Mutating a nanobody against a LysR family regulator

The target is a LysR family transcriptional regulator from Lactobacillus.

Target sequence: MNFKQLNYFLVVAEEGQITSAAKRLFVGQPALSYQLKQLEEELGAKLFIRQPYGIELTEAGKKLRDYAGQILTLAKNVQTEITELDRGDSFCGHDRHGRRGSGQSQRDRDQ

Starting nanobody, numbered sequentially along the chain: QVQLQESGGGLVQPGGSLRLSCAASGTDVGSNSMGWYRQAPGKERELVASIYYFDLTGYAESVEGRFTISRDNVKNTLYLQMNSLKPEDTAMYYCRDFRSGSWGQGTQVTVSS

A model of the two together, with the target as the first chain:
């Protein structure tokens, strides 16, 4: 499981169709499907339900969506904090709200 | 209401550089998937660069290695750095918020010898 697969999963969940997700990700649809299948095999669960009009998340898929948002946010926060320490910015401007982390689940809902 | 405003276009010589900006309101650039499209005269609008969660990026083959998409969450602004510009890059450039489907008005980039 890696950040690329989590991003692919989140984009597919947002689009509701693999074809439109593949276009937005600049990848071939077979390559996108392969990565999602590898993710499902590693997790030992199906993440999507195929429907006549697109795809929906399974219960496992809904759980992964919530966690994937948090994982990607924490990774970005760690990267940002380390960069700020390396630049010496950590002693300046710490009074801002860290609401970037608090909004990830809400932003996964978008709309 | 999502509003997107592009700027930074202009006339440039082949091999030159431009940086486009897309100022956003009504959406959070830092948390949304966004992209840059272009439309040349007589052609369909095409996606050239996209940015996703954790700043995962994607590029059309025709611009990969020359264009860089980025964003500034404090300024709520999306950017497209365009280097090594070619005449075939001449187009109207648009930013898009994928969540809302909203478009900006576009900014013209002209690369002429």
């Amino acid at each position: 499981m890696n950040f690329k697969q989590l991003n692919y999963f989140l984009v597919v969940a947002e689009e509701g169709q693999i074809t439109s997700a593949a276009k937005r990700l600049f990848v071939g649809q077979p390559a996108l499907s392969y990565q999602l299948k590898q993710l499902e095999e590693e997790l030992g669960a199906k993440l999507f339900i195929r429907q006549p009009y697109g795809i929906e998340l399974t219960e496992a898929g809904k759980k992964l969506r919530d966690y994937a948002g948090q994982i990607l946010t924490l990774a970005k926060n760690v990267q940002t904090e380390i960069t700020e320490l390396d630049r010496g910015d950590s002693f300046c401007g710490h009074d801002r709200h860290g609401r970037r982390g608090s909004g990830q689940s809400q932003r996964d809902r978008d709309q | 209401q999502v509003q997107l405003q592009e700027s930074g276009g202009g006339l440039v010589q082949p091999g030159g550089s431009l940086r486009l900006s897309c100022a956003a309101s009504g959406t959070d650039v830092g948390s949304n998937s966004m992209g840059w499209y272009r439309q040349a005269p007589g052609k369909e609008r095409e996606l050239v660069a996209s940015i996703y969660y954790f700043d995962l990026t994607g590029y059309a083959e025709s611009v990969e290695g020359r264009f860089t998409i980025s964003r500034d969450n404090v300024k709520n602004t999306l950017y497209l750095q365009m280097n090594s510009l070619k005449p075939e890059d001449t187009a109207m450039y648009y930013c898009r918020d994928f969540r809302s489907g909203s478009w900006g008005q576009g900014t013209q980039v002209t690369v002429s010898s």

All structures and binding effects here are computed predictions, not laboratory observations.

The first variant changes the nanobody's aspartate 28 to asparagine, in CDR1, and ranks about the same as the starting design. The start has no reliably predicted binding position, and Asn28 finds no consistent partner on the target. The starting design remains the parent, the best design so far and the one the next mutation is made on.

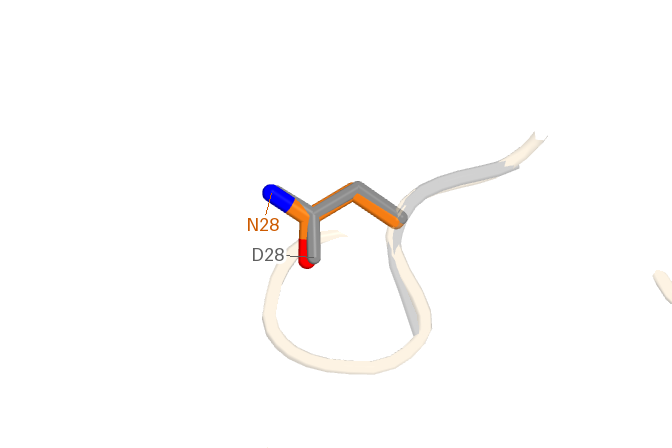
Aspartate 28 to asparagine, with the old binder overlaid on the new pose, the old side chain gray and the new one orange; target residues, blue in these close-ups, are too distant to appear. These views use one predicted model apiece and draw its polar contacts as dashes; a bond that most other predictions lack is treated as absent in the text.

Changing serine 31 to aspartate, also in CDR1, leaves the ranking essentially level. The nanobody's placement is uncertain with or without the added negative charge, so there are no contacts to interpret, and the mutation is dropped.

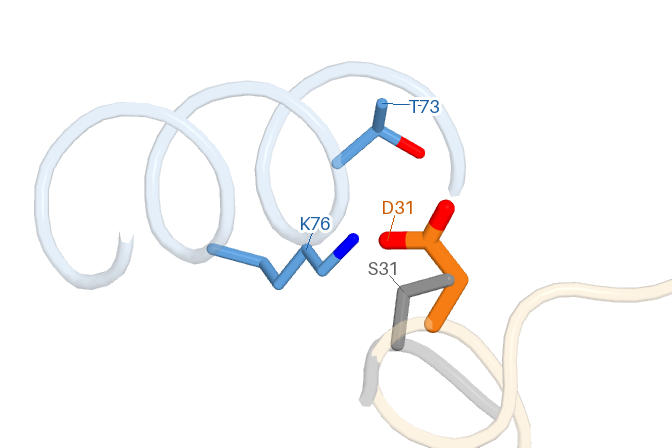
Serine 31 to aspartate, with the old binder overlaid on the new pose and target Thr73 and Lys76 drawn.

Next come leucine 56 to phenylalanine in CDR2 and arginine 96 to leucine in CDR3, and this variant ranks better. There is now a credible pose, in which Phe56 rests against the target's Phe3 and Lys4. An aromatic ring plausibly suits both a neighboring ring and the hydrocarbon stem of a lysine. Leu96 makes no lasting contact with the target, but the mutations arrive together, so neither can take the credit alone. Both enter the new parent.

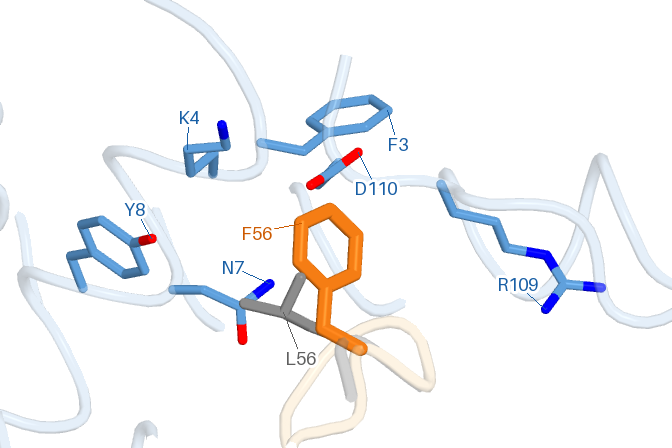
Leucine 56 to phenylalanine, with target residues including Phe3, Lys4 and Asn7.

Aspartate 55 to glutamate, in CDR2, comes out behind in the prediction. The parent's Asp55 forms a salt bridge with target Lys76, and Glu55 does too. However, the nanobody's Tyr53 loses its packing against target Glu14, and its Phe54 comes away from Lys76. The extra methylene may let the charges pair only at the expense of the neighbors' fit. Asp55 stays.

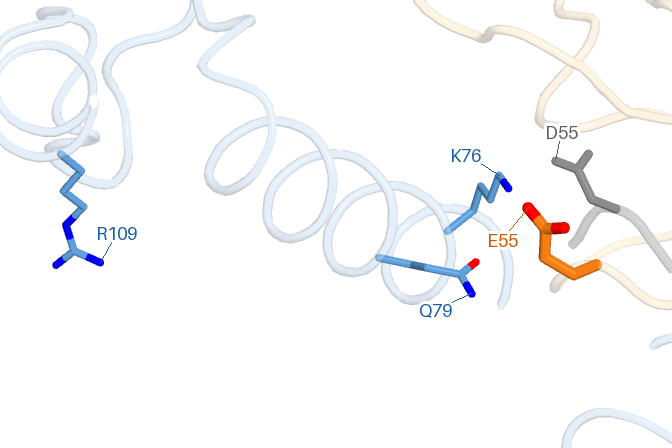
Aspartate 55 to glutamate, shown with target Lys76, Gln79 and Arg109.

With aspartate 55 to tyrosine, the variant ranks worse. The salt bridge to target Lys76 gives way to a hydrogen bond with target Gln79, and the nanobody shifts. Its Tyr53 no longer hydrogen bonds to or lies against Glu14. The new bond apparently cannot make up for these losses, and the parent is unchanged.

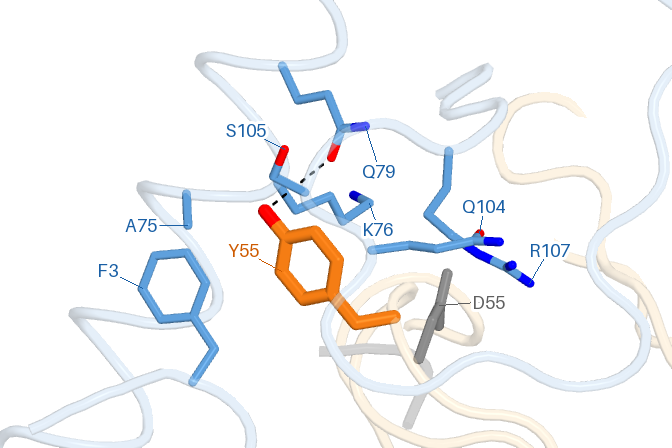
Aspartate 55 to tyrosine, among target residues including Phe3, Lys76 and Gln79.

Turning phenylalanine 56 to glutamine puts the design behind the parent in the prediction. Where the ring lay against target Phe3 and Lys4, the flexible, polar glutamine holds no stable contact. This suggests that the ring's broad nonpolar face contributes to the predicted binding, and Phe56 is retained.

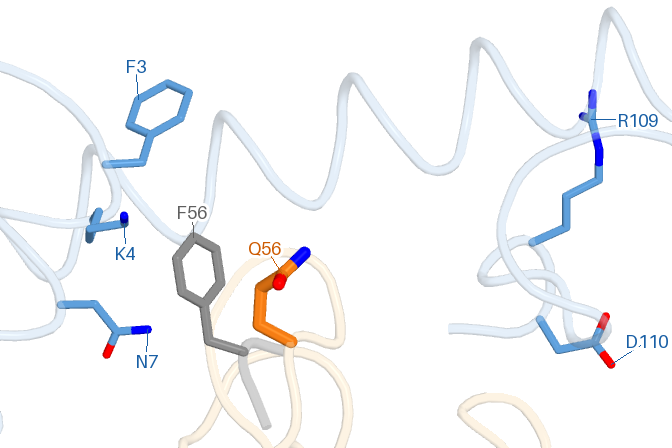
Phenylalanine 56 to glutamine, with target Phe3, Lys4 and Asn7 among the residues drawn.

Tyrosine 59 to histidine, at the far end of CDR2, makes no real difference to the ranking. Either ring only grazes target Phe26, so there is probably little to gain or lose. The parent keeps Tyr59.

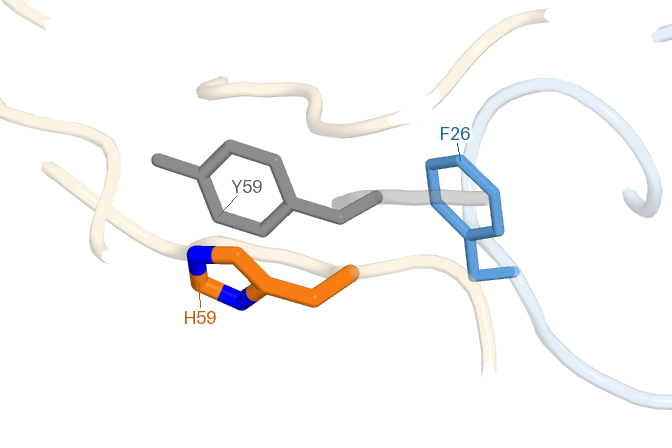
Tyrosine 59 to histidine, beside target Phe26.

A variant combining aspartate 55 to glutamine with phenylalanine 98 to glutamate, in CDR3, ranks worse. In the parent, Asp55 pairs with target Lys76 and Phe98 leans on target Arg24. With that charge and that ring both removed, the nanobody no longer has a dependable pose. Glutamate might seem a natural partner for arginine, but no such pairing can be established here. Either mutation could be responsible, and both are discarded.

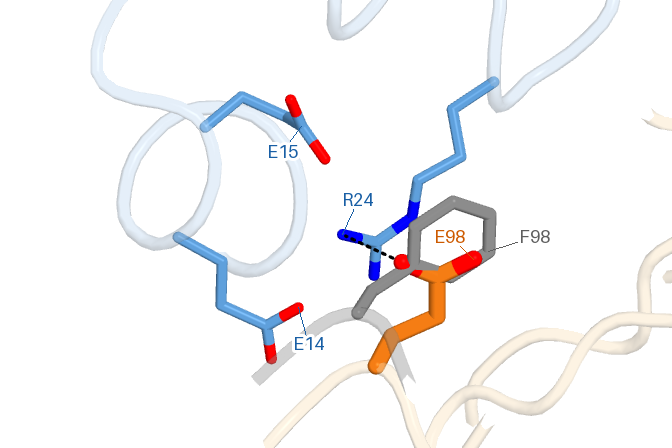
Phenylalanine 98 to glutamate, shown with target Glu14, Glu15 and Arg24.

When the mutation is tyrosine 59 to asparagine, the prediction comes out about even. The small amide brushes target Phe26 much as the tyrosine does, which suggests this position does not need a ring. The parent stays as it is.

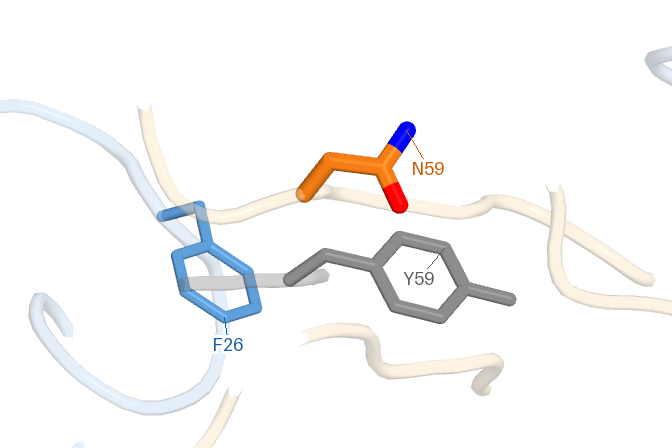
Tyrosine 59 to asparagine, next to target Phe26.

Aspartate 55 to tryptophan ranks worse than the parent. The bulky indole gives up the salt bridge with target Lys76 for only a glancing contact with Gln79, and the pose moves. The nanobody's Tyr52 picks up target Arg24, but its Tyr53 loses a backbone hydrogen bond to Asn7 and its packing on Glu14. As with glutamate and tyrosine, a larger residue at 55 seems to unsettle the surrounding loop, so aspartate remains.

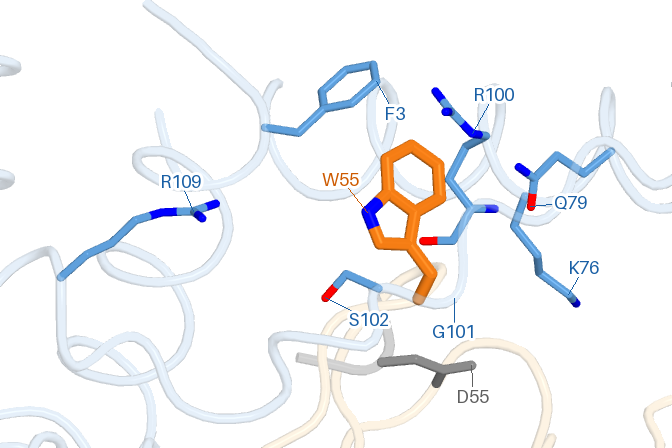
Tryptophan in place of aspartate 55, with target residues including Phe3, Lys76 and Gln79.

Changing tyrosine 52 to methionine, in CDR2, comes out ahead in the prediction. Tyr52 sits against target Asn7 and Leu25, whereas Met52 keeps Leu25 and reaches Val11 and Arg24. A slim, flexible, nonpolar chain may fit among these side chains more easily than a rigid ring. Nearby, the nanobody's Phe56 gains contact with Asn7, while its Tyr53 stops packing against Asn7, Glu14 and Leu72. Despite those losses, this variant becomes the parent.

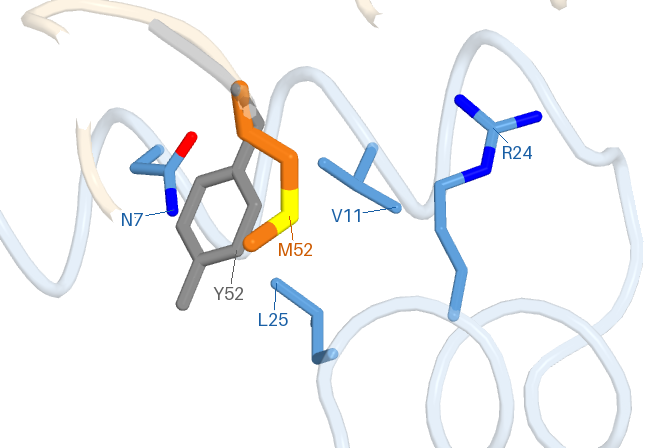
Tyrosine 52 to methionine, surrounded by target Asn7, Val11, Arg24 and Leu25.

Phenylalanine 54 to methionine and phenylalanine 56 to tryptophan, made together in CDR2, rank worse. Met54 keeps target Phe3 and Ala75 but trades Lys76 for Leu72. Trp56 keeps Lys4 and Asn7 but loses Phe3. The nanobody's Tyr53 exchanges Val11 for Leu72, and its Arg71 ends up near target Lys76, bringing positive charges together. Poorer packing or repulsion could explain the result, but the mutations cannot be judged separately. Both phenylalanines stay.

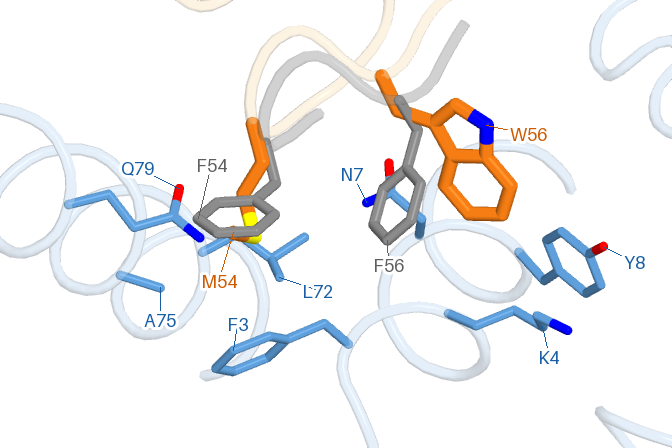
Phenylalanine 54 to methionine and phenylalanine 56 to tryptophan, with target residues including Phe3, Lys4, Leu72 and Ala75.

The variant with tyrosine 53 to histidine, in CDR2, ranks better. Like the tyrosine, His53 hydrogen bonds through its backbone to target Asn7, makes a hydrogen bond to Glu14 and lies against Leu10. The pose shifts, and the residue now contacts Leu72 instead of Val11. The smaller ring may sit more comfortably between the leucines while still offering a polar edge to the glutamate. His53 is carried into the new parent.

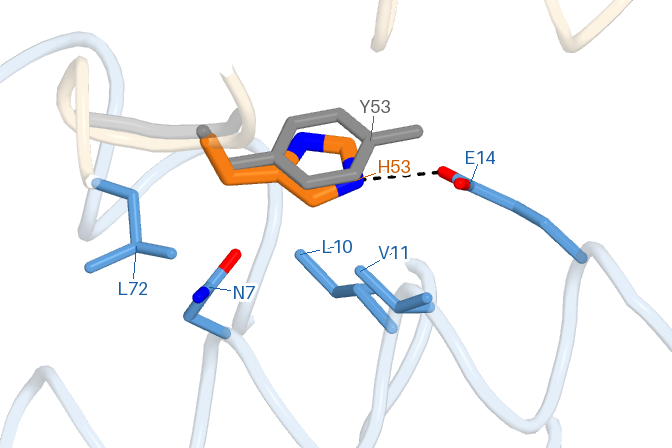
Tyrosine 53 to histidine, with target Asn7, Leu10, Val11, Glu14 and Leu72.

Histidine 53 to glutamine comes out far behind in the prediction. The nanobody moves, and Gln53 sustains neither the hydrogen bonds to target Asn7 and Glu14 nor the packing against Leu10 and Leu72. Glutamine can hydrogen bond too, so polarity alone seems insufficient. The flat ring shared by tyrosine and histidine probably helps seat the residue. The parent keeps His53.

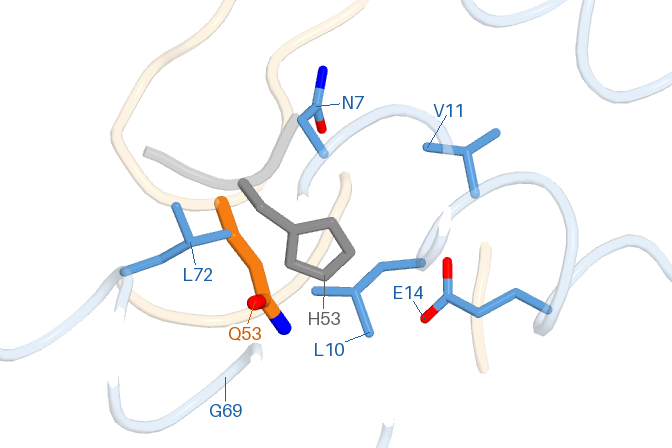
Histidine 53 to glutamine, among target residues including Asn7, Leu10, Glu14 and Leu72.

Back in CDR1, serine 33 to proline ranks better. Ser33 only skims target Val11 and Glu14, and after a shift in pose Pro33 just skims Glu14, so direct contacts do not explain the gain. Proline restricts the backbone and might steady the loop, though that is conjecture. The parent now includes Pro33.

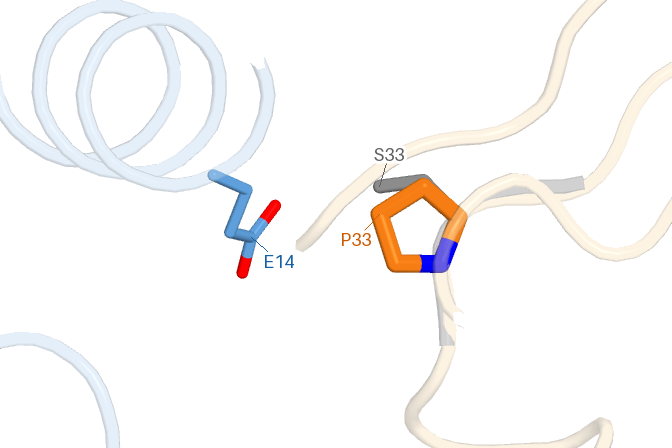
Serine 33 to proline near target Glu14, with the old binder overlaid on the new pose.

Pairing phenylalanine 56 to tyrosine with tyrosine 59 to isoleucine gives a variant that ranks roughly level with the parent. The pose shifts, but Tyr56 preserves the ring's contacts with target Phe3, Lys4 and Asn7 and adds a hydrogen bond to the backbone of Lys4. Ile59 stays at the fringe of target Phe26. The added bond brings no net benefit in this combination, and neither mutation is kept.

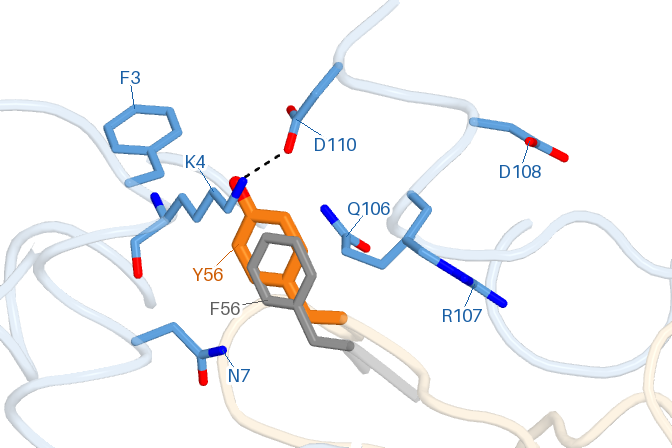
Phenylalanine 56 to tyrosine, with target residues including Phe3, Lys4 and Asn7.

Tyrosine 59 to arginine leaves the ranking about where it was. In place of a faint contact with target Phe26, Arg59 forms a salt bridge with Asp110, near the target's C terminus. The nanobody's Phe56 also meets target Arg109, while its Ala60 loses Phe26. These changes may cancel out, or contacts with this highly polar and possibly mobile tail may be worth little. Tyr59 remains.

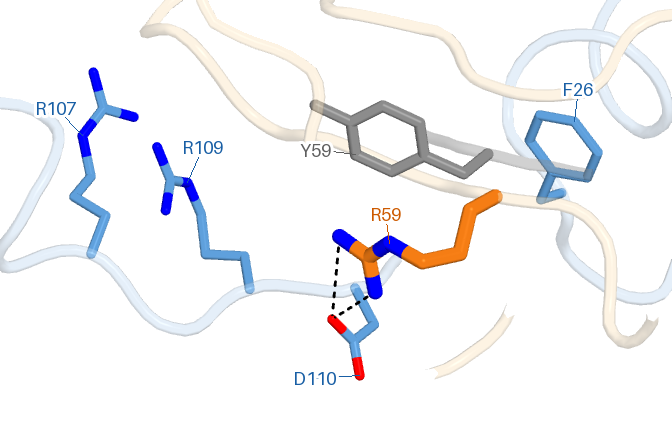
Tyrosine 59 to arginine, shown with target Phe26, Arg107, Arg109 and Asp110.

With phenylalanine 56 to threonine, the design ranks far worse. The short side chain leaves target Phe3 and Lys4 and hardly reaches Asn7. Elsewhere, the nanobody's Phe54 loses target Leu72 and its Ala60 loses Phe26. Its Gly30 gains a backbone hydrogen bond to target Lys76, but its Arg71 also approaches that like charge. Removing the ring seems to loosen the wider interface, and the mutation is not adopted.

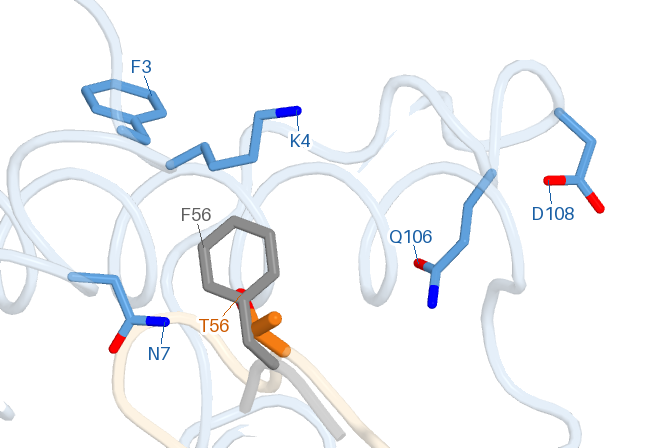
Phenylalanine 56 to threonine, with target Phe3, Lys4 and Asn7 among the residues shown.

The best design overall is the variant that introduced Pro33. It carries serine 33 to proline, tyrosine 52 to methionine, tyrosine 53 to histidine, leucine 56 to phenylalanine and arginine 96 to leucine. It ranks far better than the start, and its interface is predicted with confidence.

Its sequence: QVQLQESGGGLVQPGGSLRLSCAASGTDVGSNPMGWYRQAPGKERELVASIMHFDFTGYAESVEGRFTISRDNVKNTLYLQMNSLKPEDTAMYYCLDFRSGSWGQGTQVTVSS

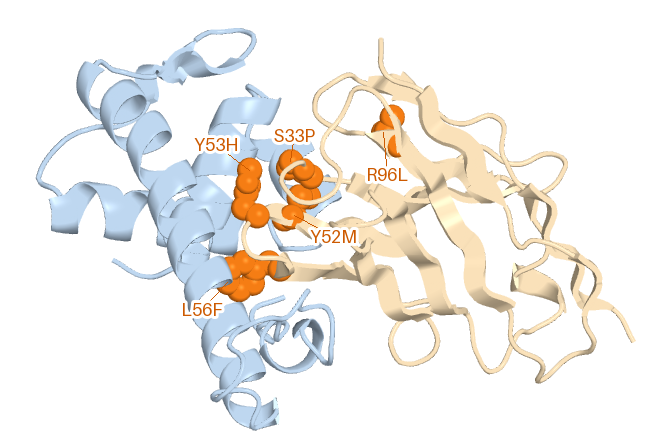
The whole final complex, with the target pale blue, the nanobody pale orange and the side chains that differ from the start as orange spheres.

For this target, the predictions favor an interface carried by nanobody positions 52 to 56, on a mostly helical surface. Position 52 does better with flexible, nonpolar methionine than with tyrosine against target Val11, Arg24 and Leu25. Position 53 favors a compact polar ring, histidine, that lies against Leu10 and Leu72 and hydrogen bonds to Glu14, with its backbone bonded to Asn7. Phe54 covers target Phe3, Leu72, Ala75, Lys76 and Gln79, although it was never mutated alone. Position 55 favors a short acid, aspartate, paired with Lys76, and position 56 a phenylalanine-sized ring against Phe3, Lys4 and Asn7.

Around this core, the nanobody's Leu47, Ser50, Ala60 and Phe98 work together to enclose target Arg24 and Phe26, with Ser50 hydrogen bonding to the backbone of Arg24. Proline is favored at 33 for reasons the contacts leave open, while position 59 tolerates varied side chains without gain. The predictions argue against enlarging Asp55, replacing the rings at 53 or 56 with polar side chains that lack a ring, and counting on a new hydrogen bond or salt bridge to help when it costs existing packing.